# Nanobody designs against a Bdellovibrio DUF1871 protein

A tryptophan, flanked by a histidine and an aspartate, marks the end of a helix in the target, a DUF1871 domain-containing protein from Bdellovibrio. The binder is a 112-residue nanobody. Every structure and outcome here is a computational prediction, and none comes from an assay.

Target sequence: MSDQTGYKEVLENLRRYLQHWDPVGVIPNLIKDGHAPSEYDSYAGPLYTLLASGASEEKVEEHLKQCLKYMGLHYVEKRDRAMAKSLHTYFKNSGF

Starting nanobody: EVQLVESGGGLVQAGGSLRLSCVASGISIEDNILAWYRQPPGNERDWVATIMSDYTRYADSVKGRFTVSRDNAKNTLYLQMNSLEPEDTATYYCWDLTNDIWGQGTLVTVSS

Predicted complex (target, then binder):
């Protein structure tokens, strides 16, 4: 059977995590309007690179703070720490 | 061993309500990102709702009718479904995004 941890599959899963995160709050409206839910797709590559470098959960959290700053948003501790934990755990379990 | 088990599905008339449960074992769901998905007969799995800490997000098709919540003491994720429509007929799955684990699903059938 196929390799469940292939690069493209991991990258697609990271996009899905980012869509669930949705700090701007746009994903439901994009889906409703028939648009691709691609608002955060450009964040997936840099995130993959960070995770593949062996970044700690804390470094992932810091990266998310920078992403939020770029979006003009502030960090929301409980939400965004949960996201950092989830990304770190997912990637560690992916076998990369 | 980590498991998610959904329950609470069944046959309900349009306009009715159901509460689905997703009981986790082997992990605490506190602080995890959790989601509900549904798969209508013959279709792909569609996102329904997500909960991250105290923050919730909903698909537009269920907003105002469905409520996702969790009870940390029972290690359980809930989906309260009100004003059900035949289009809500699907197998409903819970997903722990933090651990990338899916439940086996519970069937909801809404009759007209």
């Amino acid at each position: 059977m196929s390799d469940q941890t292939g690069y493209k599959e991991v990258l697609e899963n990271l996009r899905r995590y980012l869509q669930h995160w949705d700090p701007v709050g746009v994903i439901p409206n994009l889906i409703k309007d028939g648009h691709a839910p691609s608002e955060y797709d450009s964040y997936a590559g840099p995130l993959y690179t960070l995770l593949a470098s062996g970044a700690s959960e804390e470094k992932v959290e810091e990266h998310l703070k920078q992403c939020l700053k770029y979006m003009g948003l502030h960090y929301v501790e409980k939400r965004d720490r949960a996201m950092a934990k989830s990304l770190h755990t997912y990637f560690k379990n992916s076998g990369f | 061993e980590v498991q998610l088990v959904e329950s609470g599905g069944g046959l309900v008339q349009a306009g009715g309500s159901l509460r689905l449960s997703c009981v986790a074992s082997g992990i605490s769901i506190e602080d995890n990102i959790l989601a509900w998905y549904r798969q209508p007969p013959g279709n792909e799995r569609d996102w329904v709702a997500t909960i991250m800490s105290d923050y919730t997000r909903y698909a537009d098709s269920v907003k105002g009718r469905f409520t996702v919540s969790r009870d940390n003491a029972k290690n359980t994720l809930y989906l309260q479904m009100n004003s059900l429509e035949p289009e809500d007929t699907a197998t409903y799955y819970c997903w722990d995004l933090t651990n990338d684990i899916w439940g086996q699903g519970t069937l909801v059938t809404v009759s007209s």

Residues are numbered sequentially along each chain, not by an antibody scheme. The starting nanobody, which cannot be placed on the target with confidence, is the first lead. Each design adds substitutions to the current lead and is compared with it.

## 1. Ala35Arg + Trp95Tyr

The binder bearing Ala35Arg + Trp95Tyr is predicted to engage the target less tightly than the current lead does. It gains a long, charged side chain in CDR1 and a smaller aromatic ring in CDR3. Neither binder has a reliable pose, so contacts cannot explain the decline. The starting sequence stays.

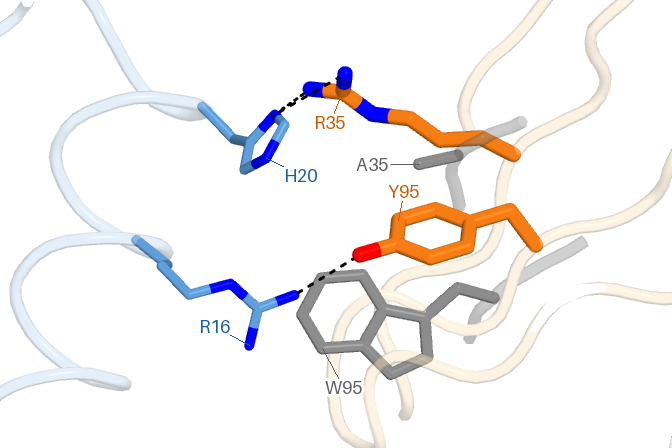
Trp95Tyr and Ala35Arg near target Arg16 and His20, with old side chains in gray, new ones in orange and target residues in blue. Each close-up shows one of several predicted models, with close polar atoms joined by dashes; some don't hold up in repeat predictions, and the text doesn't count them.

## 2. Ser53Asp + Asp100Asn

Once Ser53Asp + Asp100Asn is introduced, the predicted interaction is strengthened. A credible pose appears, with Asp53 in CDR2 lying against target Lys78 and Asn100 in CDR3 against target Tyr90. An acid plausibly suits the lysine's surroundings, and a neutral amide may sit more easily beside an aromatic ring. Both substitutions are carried forward.

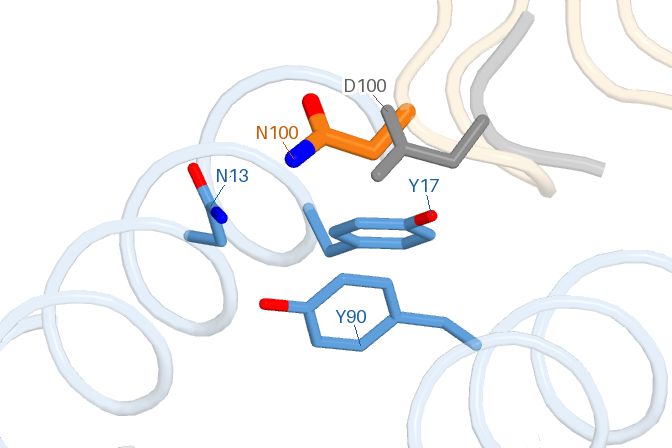
Asp100Asn with target Asn13, Tyr17 and Tyr90.

## 3. Asp53Gly + Trp95Arg

The computed effect of Asp53Gly + Trp95Arg on binding is negative. In the current lead, Asp53 touches target Lys78 and Trp95 rests on target Arg16 and His20, but the variant has no dependable pose. Glycine removes a side chain, while arginine would bring a positive charge up to target Arg16. Either could be responsible, and neither is kept.

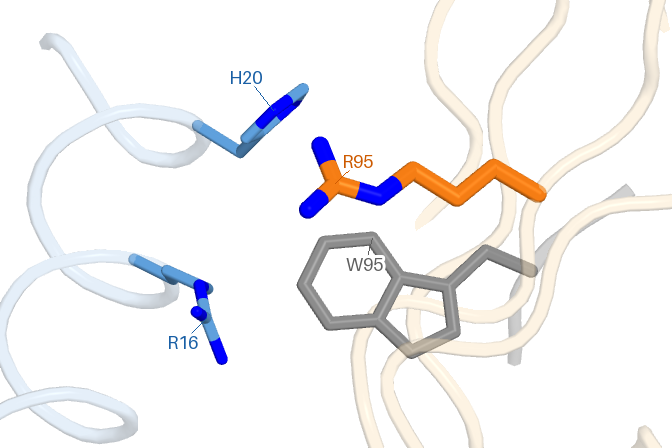
Trp95Arg with target Arg16 and His20.

## 4. Ile33Phe + Leu97Arg

The modelled interaction of the Ile33Phe + Leu97Arg variant loses much of its strength against the current lead, which stays. Ile33 in CDR1 ordinarily meets target Met83 and Ser86. Leu97 in CDR3 nestles against target Tyr17 and His20, with a backbone hydrogen bond to Tyr17. The variant cannot be placed reliably, perhaps because a bulky ring or a charged group fits poorly where these aliphatic side chains sit.

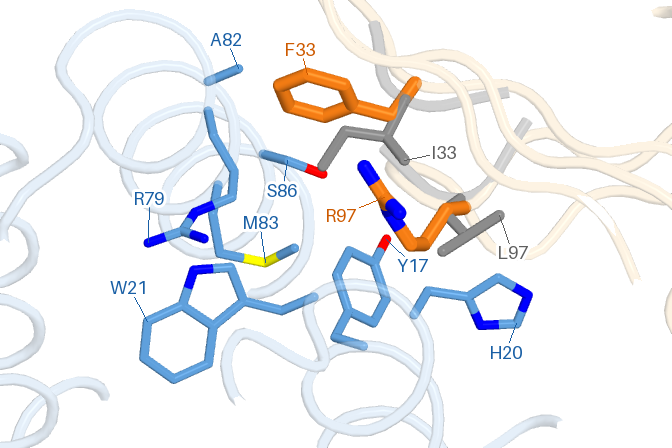
Leu97Arg and Ile33Phe, laid onto the earlier design's pose, with target Tyr17, His20, Met83 and Ser86.

## 5. Ile29Leu + Asn100Asp

Ile29Leu + Asn100Asp yields a binder expected to grip the target about as firmly as the current lead. Position 29 in CDR1 makes no lasting contact with either side chain. Asp100 gives up target Tyr90 for a salt bridge with target Arg16, while binder Glu44 comes close to the like-charged target Asp33. These changes may offset each other. The lead is unchanged, and the result suggests that asparagine is not essential at position 100.

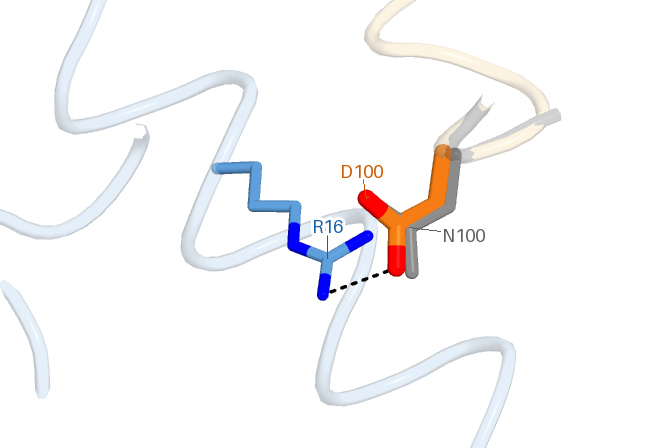
Asn100Asp beside target Arg16, with the old binder laid onto the new pose.

## 6. Thr98Pro

The binder with Thr98Pro is a far stronger predicted hit and becomes the current lead. Thr98 in CDR3 hydrogen-bonds to target Ser86 and touches Ser86 and Thr89. Pro98 instead lies against target Tyr90 and makes a backbone hydrogen bond to target Asn13. Binder Asp31 picks up contacts with target Ser86 and Thr89, while binder Ile33 and Met52 leave target Met83.

This gain belongs to a single substitution. Proline restricts the backbone and pairs well with aromatic rings, so it probably holds CDR3 in a shape that suits this surface.

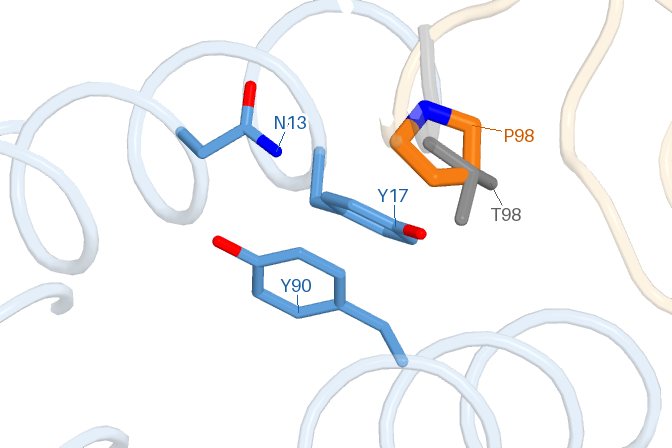
Thr98Pro with target Asn13, Tyr17 and Tyr90, the old binder laid onto the new pose.

## 7. Asp31Asn + Ile33Val

The binder bearing Asp31Asn + Ile33Val is predicted to engage the target more tightly than the current lead does, and both CDR1 substitutions are adopted. Asp31 has a salt bridge with target Lys85 and hydrogen bonds to target Ser86 and Thr89, whereas Asn31 merely rests on Thr89. The smaller Val33 keeps target Tyr17 but releases Ser86.

CDR2 gains as CDR1 gives way: Met52 reaches target Ala82 and Met83, and Asp53 meets target Lys85. The lighter CDR1 contact may let CDR2 seat better, though the two substitutions cannot be credited separately.

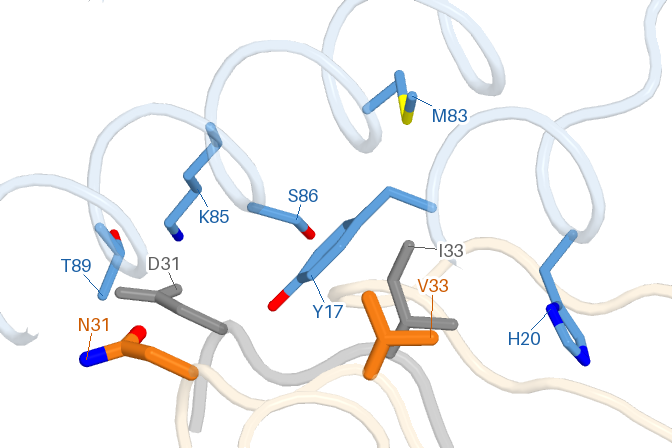
Asp31Asn and Ile33Val with target Tyr17, Lys85, Ser86 and Thr89.

## 8. Tyr55Phe + Arg57Phe

Once Tyr55Phe + Arg57Phe is introduced, the predicted interaction is severely undermined. In CDR2 of the current lead, Tyr55 leans on target Lys78 and Arg79. Arg57 forms a salt bridge with target Asp22 and hydrogen-bonds to the backbone of target Trp21 and Asp22. Phenylalanine can reproduce none of those polar bonds, and at position 55 it drops the hydroxyl. No convincing pose remains, and the pair is discarded.

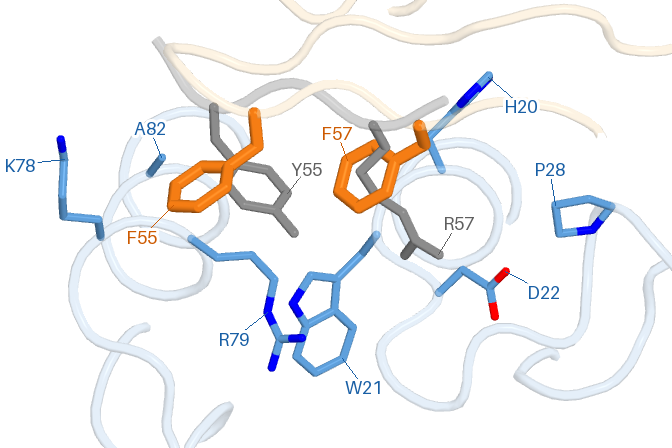
Arg57Phe and Tyr55Phe with target Trp21, Asp22, Lys78 and Arg79.

## 9. Thr50Ile + Arg57Pro

The computed effect of Thr50Ile + Arg57Pro on binding is strongly negative, so the current lead stands. Thr50 in CDR2 sits against target His20, where isoleucine would add bulk and remove a hydroxyl. Proline abolishes the charge with which Arg57 pairs with target Asp22, and may also distort the binder's backbone. The variant has no trustworthy pose to tell these effects apart.

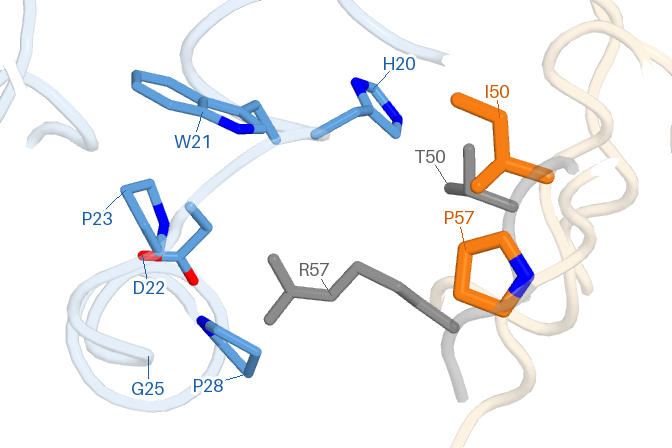
Arg57Pro and Thr50Ile with target His20, Trp21 and Asp22.

## 10. Tyr55Arg + Leu97Val

The modelled interaction of the Tyr55Arg + Leu97Val variant falls far below that of the current lead, and neither substitution is kept. Arg55 would face the positively charged target Lys78 and Arg79 that tyrosine now touches. Valine may be too short to span target Arg16, Tyr17 and His20 as Leu97 does. Both explanations are inferences, since the variant's placement is uncertain.

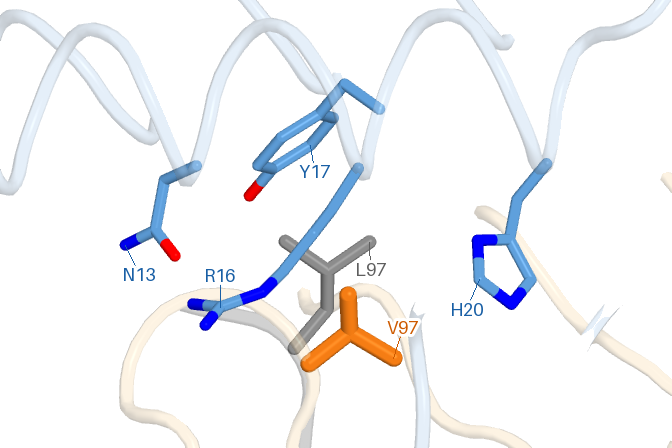
Leu97Val, laid onto the earlier design's pose, with target Asn13, Arg16, Tyr17 and His20.

## 11. Leu97Ile + Pro98Asn

Leu97Ile + Pro98Asn yields a binder expected to grip the target much less firmly than the current lead, which is retained. Ile97 touches the same target residues as leucine: Arg16, Tyr17 and His20. Asn98 trades proline's contacts with target Asn13 and Tyr90 for a hydrogen bond to target Tyr17. Binder Asn31 gains a backbone bond to target Ser86, but Met52 loses target Ala82 and Asp53 loses target Lys85. The loss of proline is the likelier cause, although isoleucine's different branching could contribute.

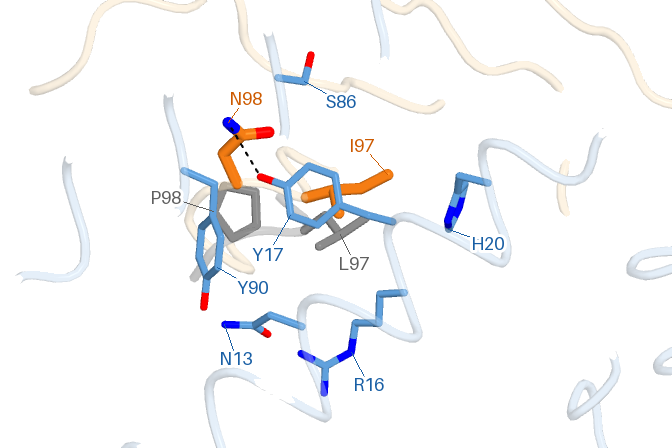
Leu97Ile and Pro98Asn with target Asn13, Tyr17, His20 and Tyr90.

## 12. Arg57Lys + Pro98Asn

The binder with Arg57Lys + Pro98Asn is a much weaker predicted hit than the current lead and is set aside. Lys57 hydrogen-bonds to the backbone of target His20 and Trp21 but, despite its charge, misses the salt bridge with target Asp22. Asn98 again turns to target Tyr17, and binder Met52 comes away from target Trp21, Ala82 and Met83.

New hydrogen bonds from binder Asn31 to target Ser86 and from binder Thr50 to target His20 evidently do not compensate. Both designs containing Pro98Asn fall sharply, which fits a structural role for the proline.

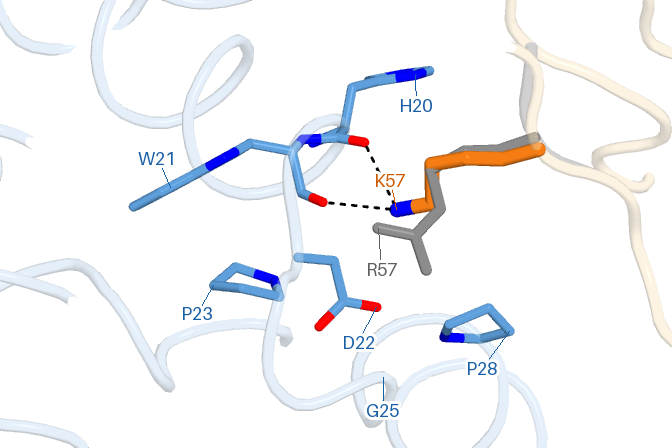
Arg57Lys with target His20, Trp21 and Asp22.

## 13. Asn32Asp + Asn99Thr

The binder bearing Asn32Asp + Asn99Thr is predicted to engage the target more tightly and takes over as the current lead. Neither position 32 in CDR1 nor position 99 in CDR3 touches the target consistently, before or after, so direct contacts do not explain the gain.

Elsewhere the interface gathers around target His20. Framework Tyr37 settles against it, Thr50 hydrogen-bonds to it, and Arg57 bonds to its backbone in place of that of target Asp22. Binder Met52 loses target Ala82. An indirect effect on loop shape is plausible.

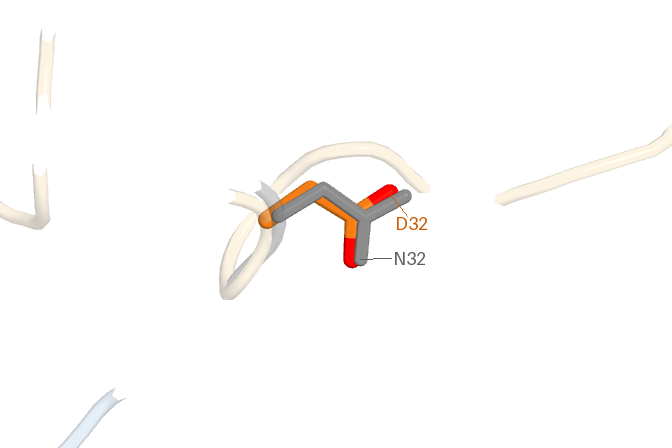
Asn32Asp, with no target residue close enough to be drawn.

## 14. Asp53Ser + Leu97Phe

Once Asp53Ser + Leu97Phe is introduced, the predicted interaction is greatly weakened and the pose becomes unreliable. In the current lead, Asp53 touches target Ala82 and forms a salt bridge with target Lys85, which serine cannot make. Leu97 fits among target Asn13, Arg16, Tyr17 and His20, where a rigid ring may be too large. Neither substitution goes forward.

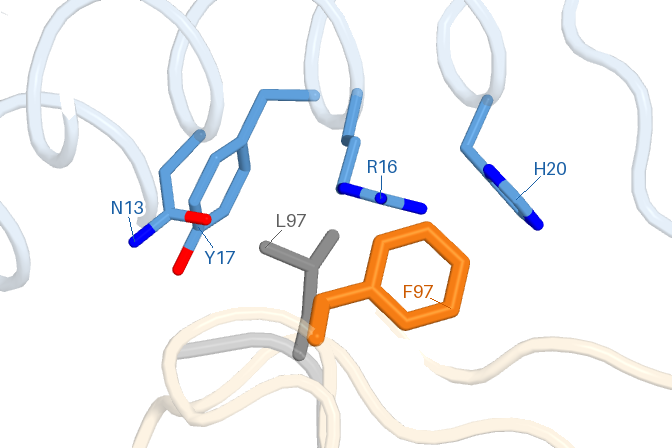
Leu97Phe with target Asn13, Arg16, Tyr17 and His20.

## 15. Tyr55Phe + Leu97Lys

The computed effect of Tyr55Phe + Leu97Lys on binding is heavily negative, and the current lead remains. Phe55 lacks the hydroxyl of the tyrosine beside target Lys78 and Arg79. Lys97 would put a positive charge into leucine's niche next to target Arg16. The variant finds no settled pose, and the charge seems the more disruptive change, though neither is tested alone.

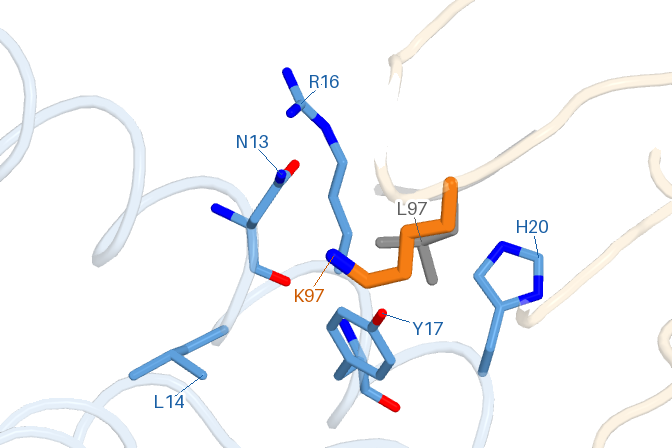
Leu97Lys, laid onto the earlier design's pose, with target Asn13, Arg16, Tyr17 and His20.

## 16. Arg57Val + Thr99Gly

The modelled interaction of the Arg57Val + Thr99Gly variant loses strength against the current lead, so both substitutions are dropped. Arg57 bonds to the backbone of target His20 and pairs with target Asp22, while the short, nonpolar Val57 makes no stable contact. Binder Tyr37 also loses its packing against His20, and Thr50 its hydrogen bond to it. Position 99 stays clear of the target, making the missing arginine the more direct explanation, although glycine could loosen CDR3.

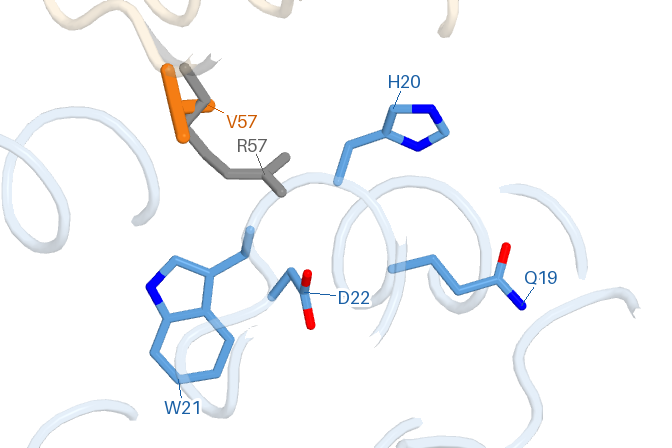
Arg57Val with target Gln19, His20, Trp21 and Asp22.

## 17. Asn31Tyr

Asn31Tyr yields a binder expected to grip the target less firmly than the current lead, and it is not adopted. Tyr31 keeps asparagine's contact with target Thr89 and adds target Lys85. In the framework, Tyr37 reaches target Ile31, and Arg45 meets target Asp33 through packing and a backbone hydrogen bond. These additions do not account for the decline. The larger ring may nudge the whole nanobody into a less favorable seat.

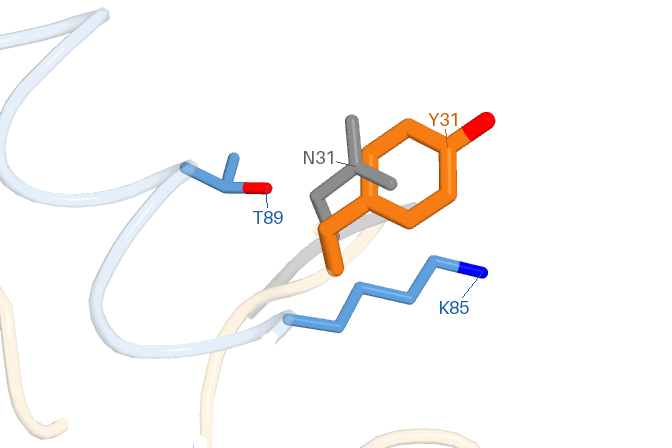
Asn31Tyr with target Lys85 and Thr89.

## The resulting nanobody

Design 13 is the best overall. It carries Asp31Asn + Asn32Asp + Ile33Val + Ser53Asp + Thr98Pro + Asn99Thr + Asp100Asn. Its predicted binding is far better than that of the start, and its interface is modelled with confidence.

Final sequence: EVQLVESGGGLVQAGGSLRLSCVASGISIENDVLAWYRQPPGNERDWVATIMDDYTRYADSVKGRFTVSRDNAKNTLYLQMNSLEPEDTATYYCWDLPTNIWGQGTLVTVSS

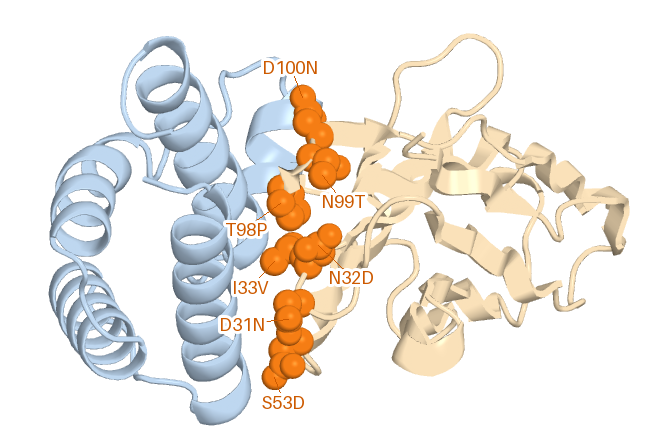
The whole final complex, with the target in pale blue, the binder in pale orange and the side chains that differ from the start as orange spheres.

## What this target wants from a binder

The predictions favor an interface built around target His20, enclosed by binder Tyr37, Thr50, Trp95 and Leu97, with hydrogen bonds from the first two. In CDR3 they favor a broad aromatic at 95, leucine at 97 and, most clearly, proline at 98 against target Asn13 and Tyr90.

In CDR2 they favor complementary charges, with Arg57 for target Asp22 and Asp53 for target Lys85. Tyr55 lies along target Lys78 and Arg79, Met52 covers target Trp21 and Met83, and framework Trp47 rests on target Pro28. Modest side chains suit CDR1, with Asn31 on target Thr89 and Val33 on target Tyr17.

The models argue against tyrosine at 31, positive charge at 55, 95 or 97, and replacing Arg57, Leu97 or Pro98, even with a close relative. Apart from Thr98Pro and Asn31Tyr, this evidence comes from paired substitutions, so the individual preferences remain inferences.